# Nanobody edits against a halobacterial output domain

Target, a halobacterial output domain-containing protein from Natronorubrum: MSQLDSLEEGGTILLQSADEVEFDEQHERYRVSYDPSVDDTSLAVVTAIGVASRTDPTRLPPLYDAVDPTALDSIFSEAQNSCQVSFRYTDFDVTVSDIGVVTCTPVTAE

Starting nanobody: QVQLVETGGGLVQPGGSLRLSCTASGFPFGYSVMTWYRQAPGKQRELVAVISSYRGRTNYTDSVRGRFTISRDNTKNMVYLQMNSLKPEDTAVYYCNVLTSNSWGQGTQVTVSS

Co-folded model of the target and the binder:
């Protein structure tokens, strides 16, 4: 199943190890579970935000303005190191956990 | 500022091959997810291929999977797209980009016709 074929409409899954970005109604946030040994974490973050904001990836601010993507990928490529990283990207608070989960919580608009 | 220069396009017969090159500057290339997009006349720009920064993992839209190969050279800040078994449907202007940038180069025209 090709995740790239759905990119032309925005909010599209770029990951090989995940089929969807879920909305968790209880916590009012978006979540994607992925396999860090298959997909780089930075791609999971961009995918989650693109889906959550229904935005073509080319219209998002560069991830490297918010976090060092190579450092992020390196941190989560090794299963033995417990780690959770949180940062602001676009209108979302993003959290990446060592269990292969990215969550994106909308910042309350004013 | 992000600057992207695409080269290598041209006119080719169906079944032929082309190799596109992209020179990139103005951002931390080695830390960036790089992409190729294409835009046919009258259509929206569509993502064709992506290559990640850390492990160089690749993914492709189904219409080009098995025919196109994206690659990168971080020592030269270059991204490539090897296009084989070209079809008339591949005719488009091709653009490289950083995945999350709205800055675009002029692109390079690929025309596949008999």
């Amino acid at each position: 199943m090709s995740q790239l074929d759905s990119l032309e409409e925005g909010g599209t899954i770029l990951l090989q190890s995940a089929d969807e970005v879920e909305f968790d109604e209880q916590h009012e946030r978006y979540r994607v579970s992925y396999d860090p040994s298959v997909d780089d974490t930075s791609l999971a973050v961009v995918t989650a935000i693109g889906v959550a904001s229904r935005t073509d990836p080319t219209r998002l601010p560069p991830l490297y303005d918010a976090v060092d993507p190579t450092a992020l990928d390196s941190i989560f490529s090794e299963a033995q190191n417990s780690c959770q990283v949180s940062f602001r990207y676009t209108d979302f608070d993003v959290t990446v956990s060592d269990i292969g989960v990215v969550t994106c919580t909308p910042v309350t608009a004013e | 500022q992000v600057q992207l220069v695409e080269t290598g396009g041209g006119l080719v017969q169906p079944g032929g091959s082309l190799r596109l090159s992209c020179t990139a500057s103005g951002f931390p290339f080695g830390y960036s997810v790089m992409t190729w997009y294409r835009q046919a006349p009258g259509k929206q720009r569509e993502l064709v291929a992506v290559i990640s920064s850390y492990r160089g993992r690749t993914n492709y839209t189904d219409s080009v999977r098995g025919r196109f190969t994206i690659s990168r050279d971080n020592t030269k800040n270059m991204v490539y797209l090897q296009m084989n078994s070209l079809k008339p449907e591949d005719t488009a202007v091709y653009y490289c980009n950083v995945l999350t940038s709205n800055s675009w180069g002029q692109g390079t025209q690929v025309t596949v016709s008999s």

The site spans the target's helical residues Leu43, Val46, Tyr64 and Thr70, the acidic loop from Pro36 to Asp40, the stretch from Pro57 to Pro62, and residues near the N-terminus. Numbering is sequential along each chain rather than by an antibody scheme. Every structure and outcome here comes from computation, not experiment.

## 1. Position 33

Changing valine 33 to aspartate in CDR1, the first binding loop, leaves predicted binding about the same. Neither version docks convincingly, so no contacts can be compared. The starting nanobody remains the current lead.

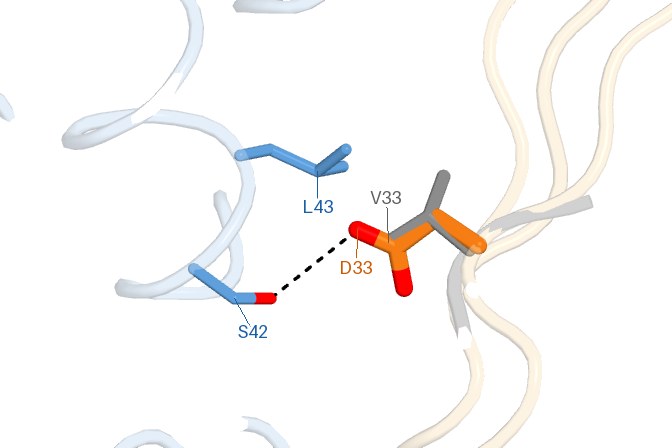
Valine 33 to aspartate near target Ser42 and Leu43, with the old side chain gray, the new one orange and target residues blue. Throughout, dashed lines are the polar contacts of just the one model drawn; the text counts only contacts that most of the models share.

## 2. Positions 30 and 33

Together, glycine 30 to serine and valine 33 to isoleucine are predicted to stabilize the complex. A defined pose emerges, with Ile33 against target Leu43 and Ser30 grazing target Thr70. The longer hydrocarbon plausibly suits its leucine partner, though neither edit is tested alone. This becomes the current lead.

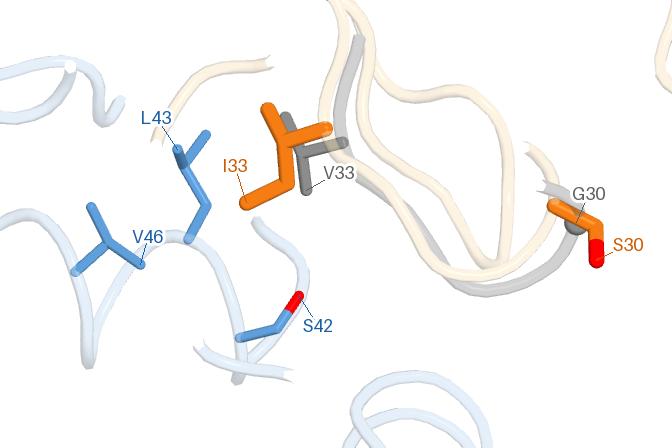
Glycine 30 to serine and valine 33 to isoleucine, with target Ser42, Leu43 and Val46.

## 3. Positions 54 and 57

With tyrosine 54 to leucine and arginine 57 to asparagine in CDR2, the nanobody is predicted to bind more weakly. Tyr54 had rested on target Asp40, Thr70, Asp73 and Ser74, while Arg57 hydrogen-bonded to the target's Ser37 backbone. The variant has no reliable pose and is dropped. Asparagine may lack the reach and charge for this acidic loop.

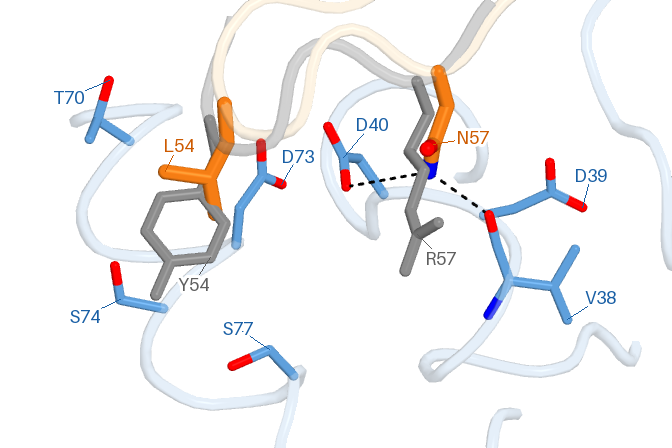
Tyrosine 54 to leucine and arginine 57 to asparagine, with target Asp40, Thr70 and Asp73.

## 4. Positions 31, 52 and 54

Tyrosine 31 to phenylalanine, serine 52 to leucine and tyrosine 54 to phenylalanine are predicted to destabilize the complex severely. In the current lead, Tyr31 lies on target Pro69 and Thr70, and Ser52 hydrogen-bonds to target Asp40. Removing three hydroxyls and adding bulk at 52 may suit this polar surface poorly. The pose becomes uncertain, and the edits are discarded.

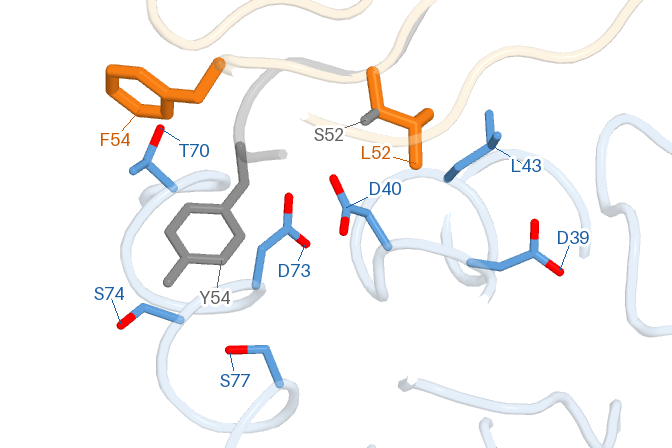
Tyrosine 54 to phenylalanine and serine 52 to leucine, overlaid on the earlier pose near target Asp40, Leu43 and Asp73.

## 5. Positions 54 and 101

Pairing tyrosine 54 to leucine with serine 101 to alanine in CDR3 makes little predicted difference. Leu54 keeps target Asp73 and Ser74 but loses Asp40 and Thr70. Ala101 gives up a backbone hydrogen bond with target Thr58, while binder Asn59 gains contact with target Leu14. Leucine's tolerance here points toward Asn57 as the problem in step 3. The current lead stands.

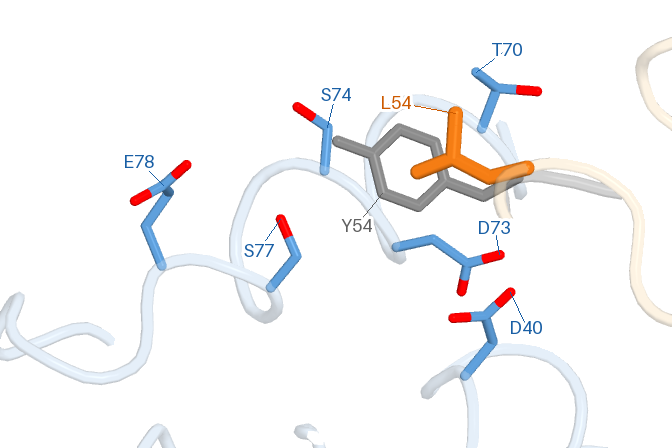
Tyrosine 54 to leucine beside target Asp73 and Ser74.

## 6. Positions 54 and 99

Tyrosine 54 to serine plus leucine 99 to glutamate is predicted to bind far more weakly. Leu99 had nestled among target Leu14, Val46 and Pro57, its backbone bonded to target Thr58. A charge in that nonpolar patch is a likely cause, although the ring at 54 also goes. No dependable pose remains, and neither edit is kept.

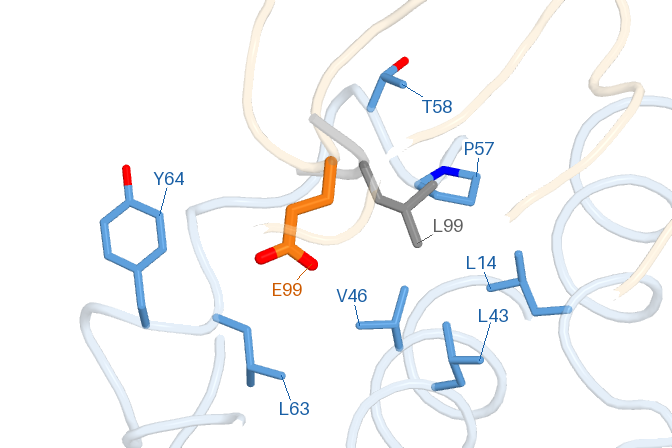
Leucine 99 to glutamate among target Leu14, Val46 and Pro57.

## 7. Positions 52, 54 and 100

Serine 52 to alanine, tyrosine 54 to aspartate and threonine 100 to valine are predicted to destabilize the complex greatly. Ser52 loses its bonding hydroxyl, and Asp54 brings negative charge near target Asp40 and Asp73. Thr100 had contacted target Val46 and Leu60. Docking is unresolved, the cause is not isolated, and the current lead stays.

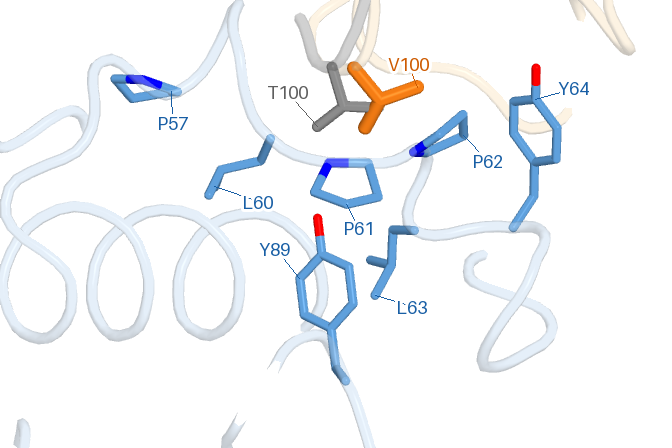
Threonine 100 to valine, overlaid on the earlier pose near target Leu60, Pro62 and Tyr64.

## 8. Positions 30 and 55

Predicted binding holds roughly level with serine 30 to glycine and arginine 55 to glycine. Position 30 still grazes target Thr70. Arg55's salt bridge to target Asp40 and hydrogen bond to the target's Pro36 backbone disappear, as does much of Tyr54's packing. Binder Arg57 takes over the salt bridge, which may compensate. Neither edit is adopted.

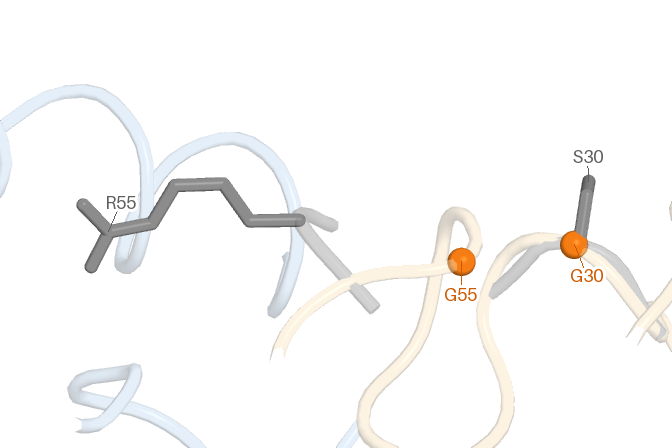
Arginine 55 to glycine and serine 30 to glycine, with the old binder overlaid on the new pose and no target residue close enough to draw.

## 9. Position 55

Alone, arginine 55 to glycine is again predicted to be about neutral. Binder Arg57 inherits the bonds to target Asp40 and Pro36, so one basic side chain seems enough here. The similarity to step 8 suggests that Ser30 matters little and that Ile33 drove step 2. The current lead is unchanged.

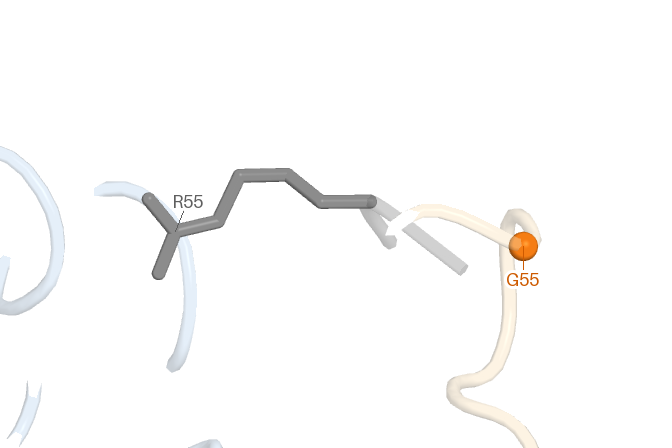
Arginine 55 to glycine, with the old binder overlaid on the new pose and no target residue within drawing range.

## 10. Position 57

Arginine 57 to lysine is predicted to bind more tightly. Lys57 preserves the hydrogen bond to the target's Ser37 backbone and adds packing on target Val38 and Asp40. Elsewhere, Ile33 reaches target Ser42, and Arg55 replaces Tyr54 in packing on target Asp40. The slimmer cation may fit this loop more closely, and it joins the current lead.

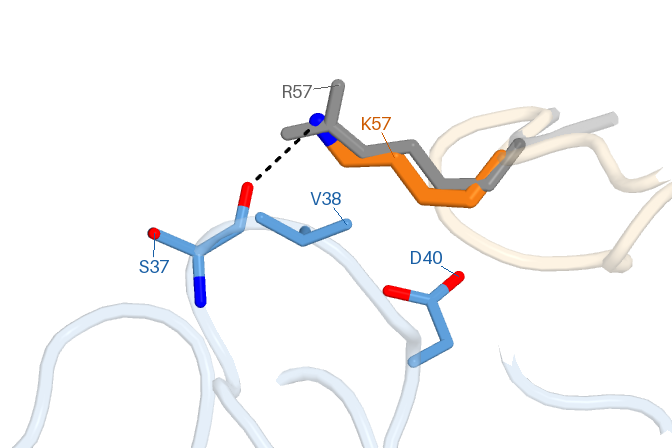
Arginine 57 to lysine beside target Ser37, Val38 and Asp40.

## 11. Positions 30, 54 and 55

Combining serine 30 to glycine, tyrosine 54 to serine and arginine 55 to glycine is predicted to destabilize the complex. Lys57 picks up target Asp40 and Pro36 while releasing Ser37, but Ser54 loses the tyrosine's hold on target Thr70, Asp73 and Ser74. Since both glycines were tolerated earlier, shrinking position 54 is the likeliest cause. The variant is set aside.

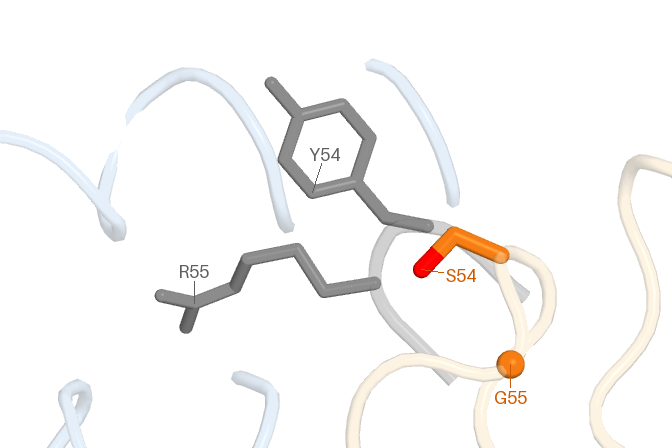
Arginine 55 to glycine and tyrosine 54 to serine, with the old binder overlaid on the new pose and no target residue near enough to show.

## 12. Positions 53, 55 and 101

The variant carrying serine 53 to leucine, arginine 55 to glycine and serine 101 to glycine is predicted to bind more tightly. Leu53 rests on target Pro69 and Thr70, where serine made only slight contact, and Lys57 assumes the salt bridge to target Asp40. Ser52 and Gly101 lose hydrogen bonds to target Asp40 and Thr58, respectively. Added nonpolar packing may outweigh these losses, though the edits share the credit. All three enter the current lead.

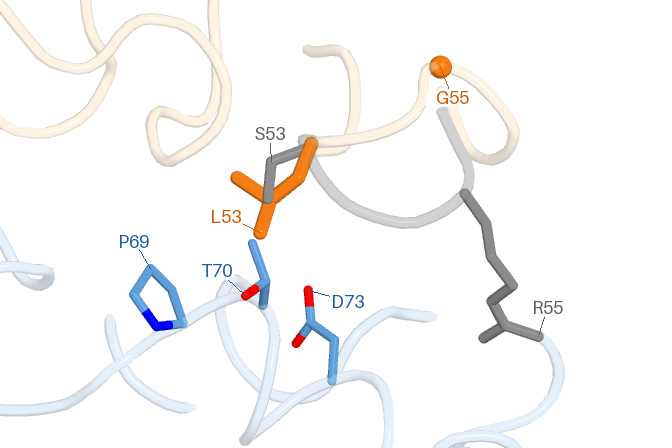
Arginine 55 to glycine and serine 53 to leucine near target Pro69, Thr70 and Asp73, with the old binder overlaid on the new pose.

## 13. Position 100

By itself, threonine 100 to valine is predicted to weaken binding sharply. The pose is no longer reliable, so this edit may also account for step 7. Threonine's packing on target Val46 and Leu60 does not explain why a similarly sized residue fares so poorly. Thr100 stays.

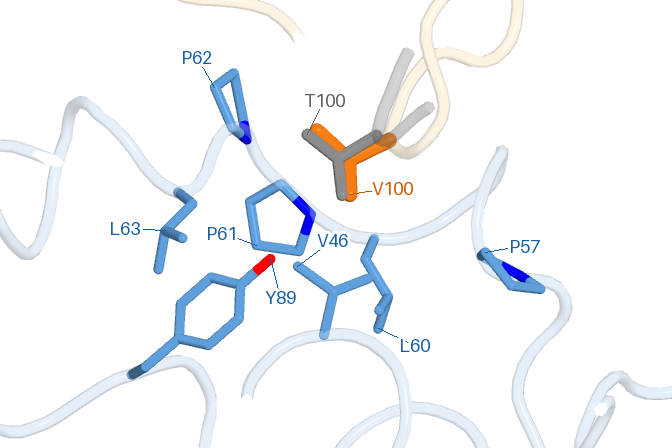
Threonine 100 to valine near target Val46, Leu60 and Pro62.

## 14. Positions 32, 57 and 100

Weaker binding is predicted for serine 32 to glycine, lysine 57 to arginine and threonine 100 to isoleucine. Gly32 loses a light touch on target Tyr64, while Arg57 adds hydrogen bonds to the target's Ser37 and Asp39 backbone. Ile100 keeps target Val46 but trades Leu60 for Pro62 and Tyr64, so a pose can survive without the hydroxyl. Binder Asn102 loses its backbone bond to target Thr58. This CDR3 shift may contribute, and the edits are dropped.

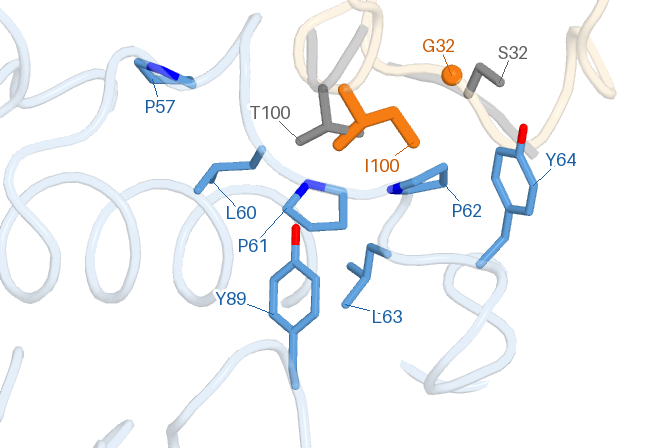
Threonine 100 to isoleucine and serine 32 to glycine, with target Leu60, Pro62 and Tyr64.

## 15. Positions 52 and 102

Serine 52 to glycine and asparagine 102 to aspartate are predicted to stabilize the complex substantially. Position 52 only brushes target Asp40 before and after, and Asp102 trades a backbone hydrogen bond with target Thr58 for a slight touch. These contacts do not explain the gain. Both edits pass into the current lead.

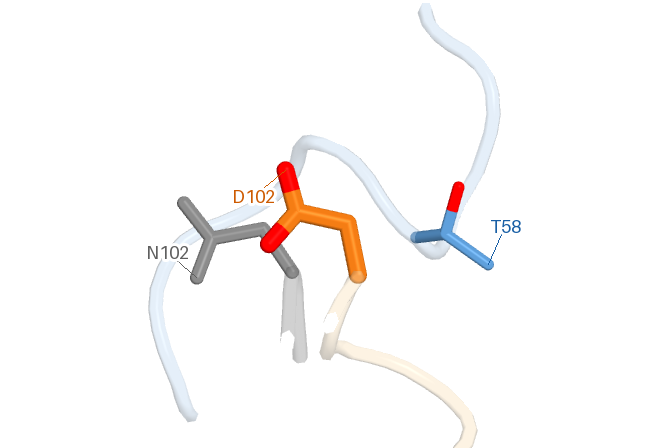
Asparagine 102 to aspartate beside target Thr58.

## 16. Position 101

Reverting glycine 101 to serine is predicted to bind more weakly. The backbone bond to target Thr58 returns, and binder Asn59 bonds to the target's Leu15 backbone, but Thr100 loses contact with target Val46. Glycine's flexibility may let its neighbor seat better, so it stays.

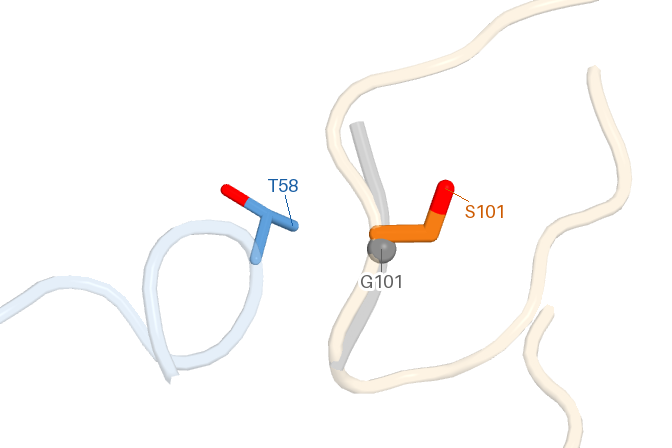
Glycine 101 to serine beside target Thr58.

## What the predictions favor

The best design comes from step 15 and is predicted to bind far more tightly than the start, with a confidently modelled interface. It carries Ser30, Ile33, Gly52, Leu53, Gly55, Lys57, Gly101 and Asp102.

Final nanobody: QVQLVETGGGLVQPGGSLRLSCTASGFPFSYSIMTWYRQAPGKQRELVAVIGLYGGKTNYTDSVRGRFTISRDNTKNMVYLQMNSLKPEDTAVYYCNVLTGDSWGQGTQVTVSS

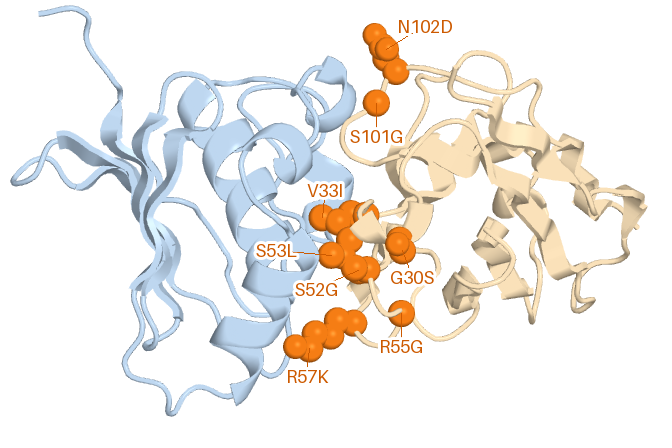
The final complex, with the target pale blue, the binder pale orange and side chains that differ from the start as orange spheres.

The predictions favor nonpolar side chains at the center: binder Ile33 and Val50 on target Leu43, and binder Leu99 among target Leu14, Val46 and Pro57. Binder Tyr31, Leu53 and Tyr54 supply bulk around target Pro69 and Thr70. The acidic loop around target Asp40 suits a long cation at binder position 57, preferably lysine. Binder Leu47, Thr61 and Asp62 contact the target's N-terminal stretch, though their roles are untested.

Threonine is favored at binder position 100 and glycine at 101, while Gly52 and Asp102 are supported only as a pair. The clearest edit to avoid is valine at 100. Combined edits also argue against glutamate at 99, asparagine at 57, and serine or aspartate at 54. Extra hydrogen bonds alone do not ensure tighter predicted binding.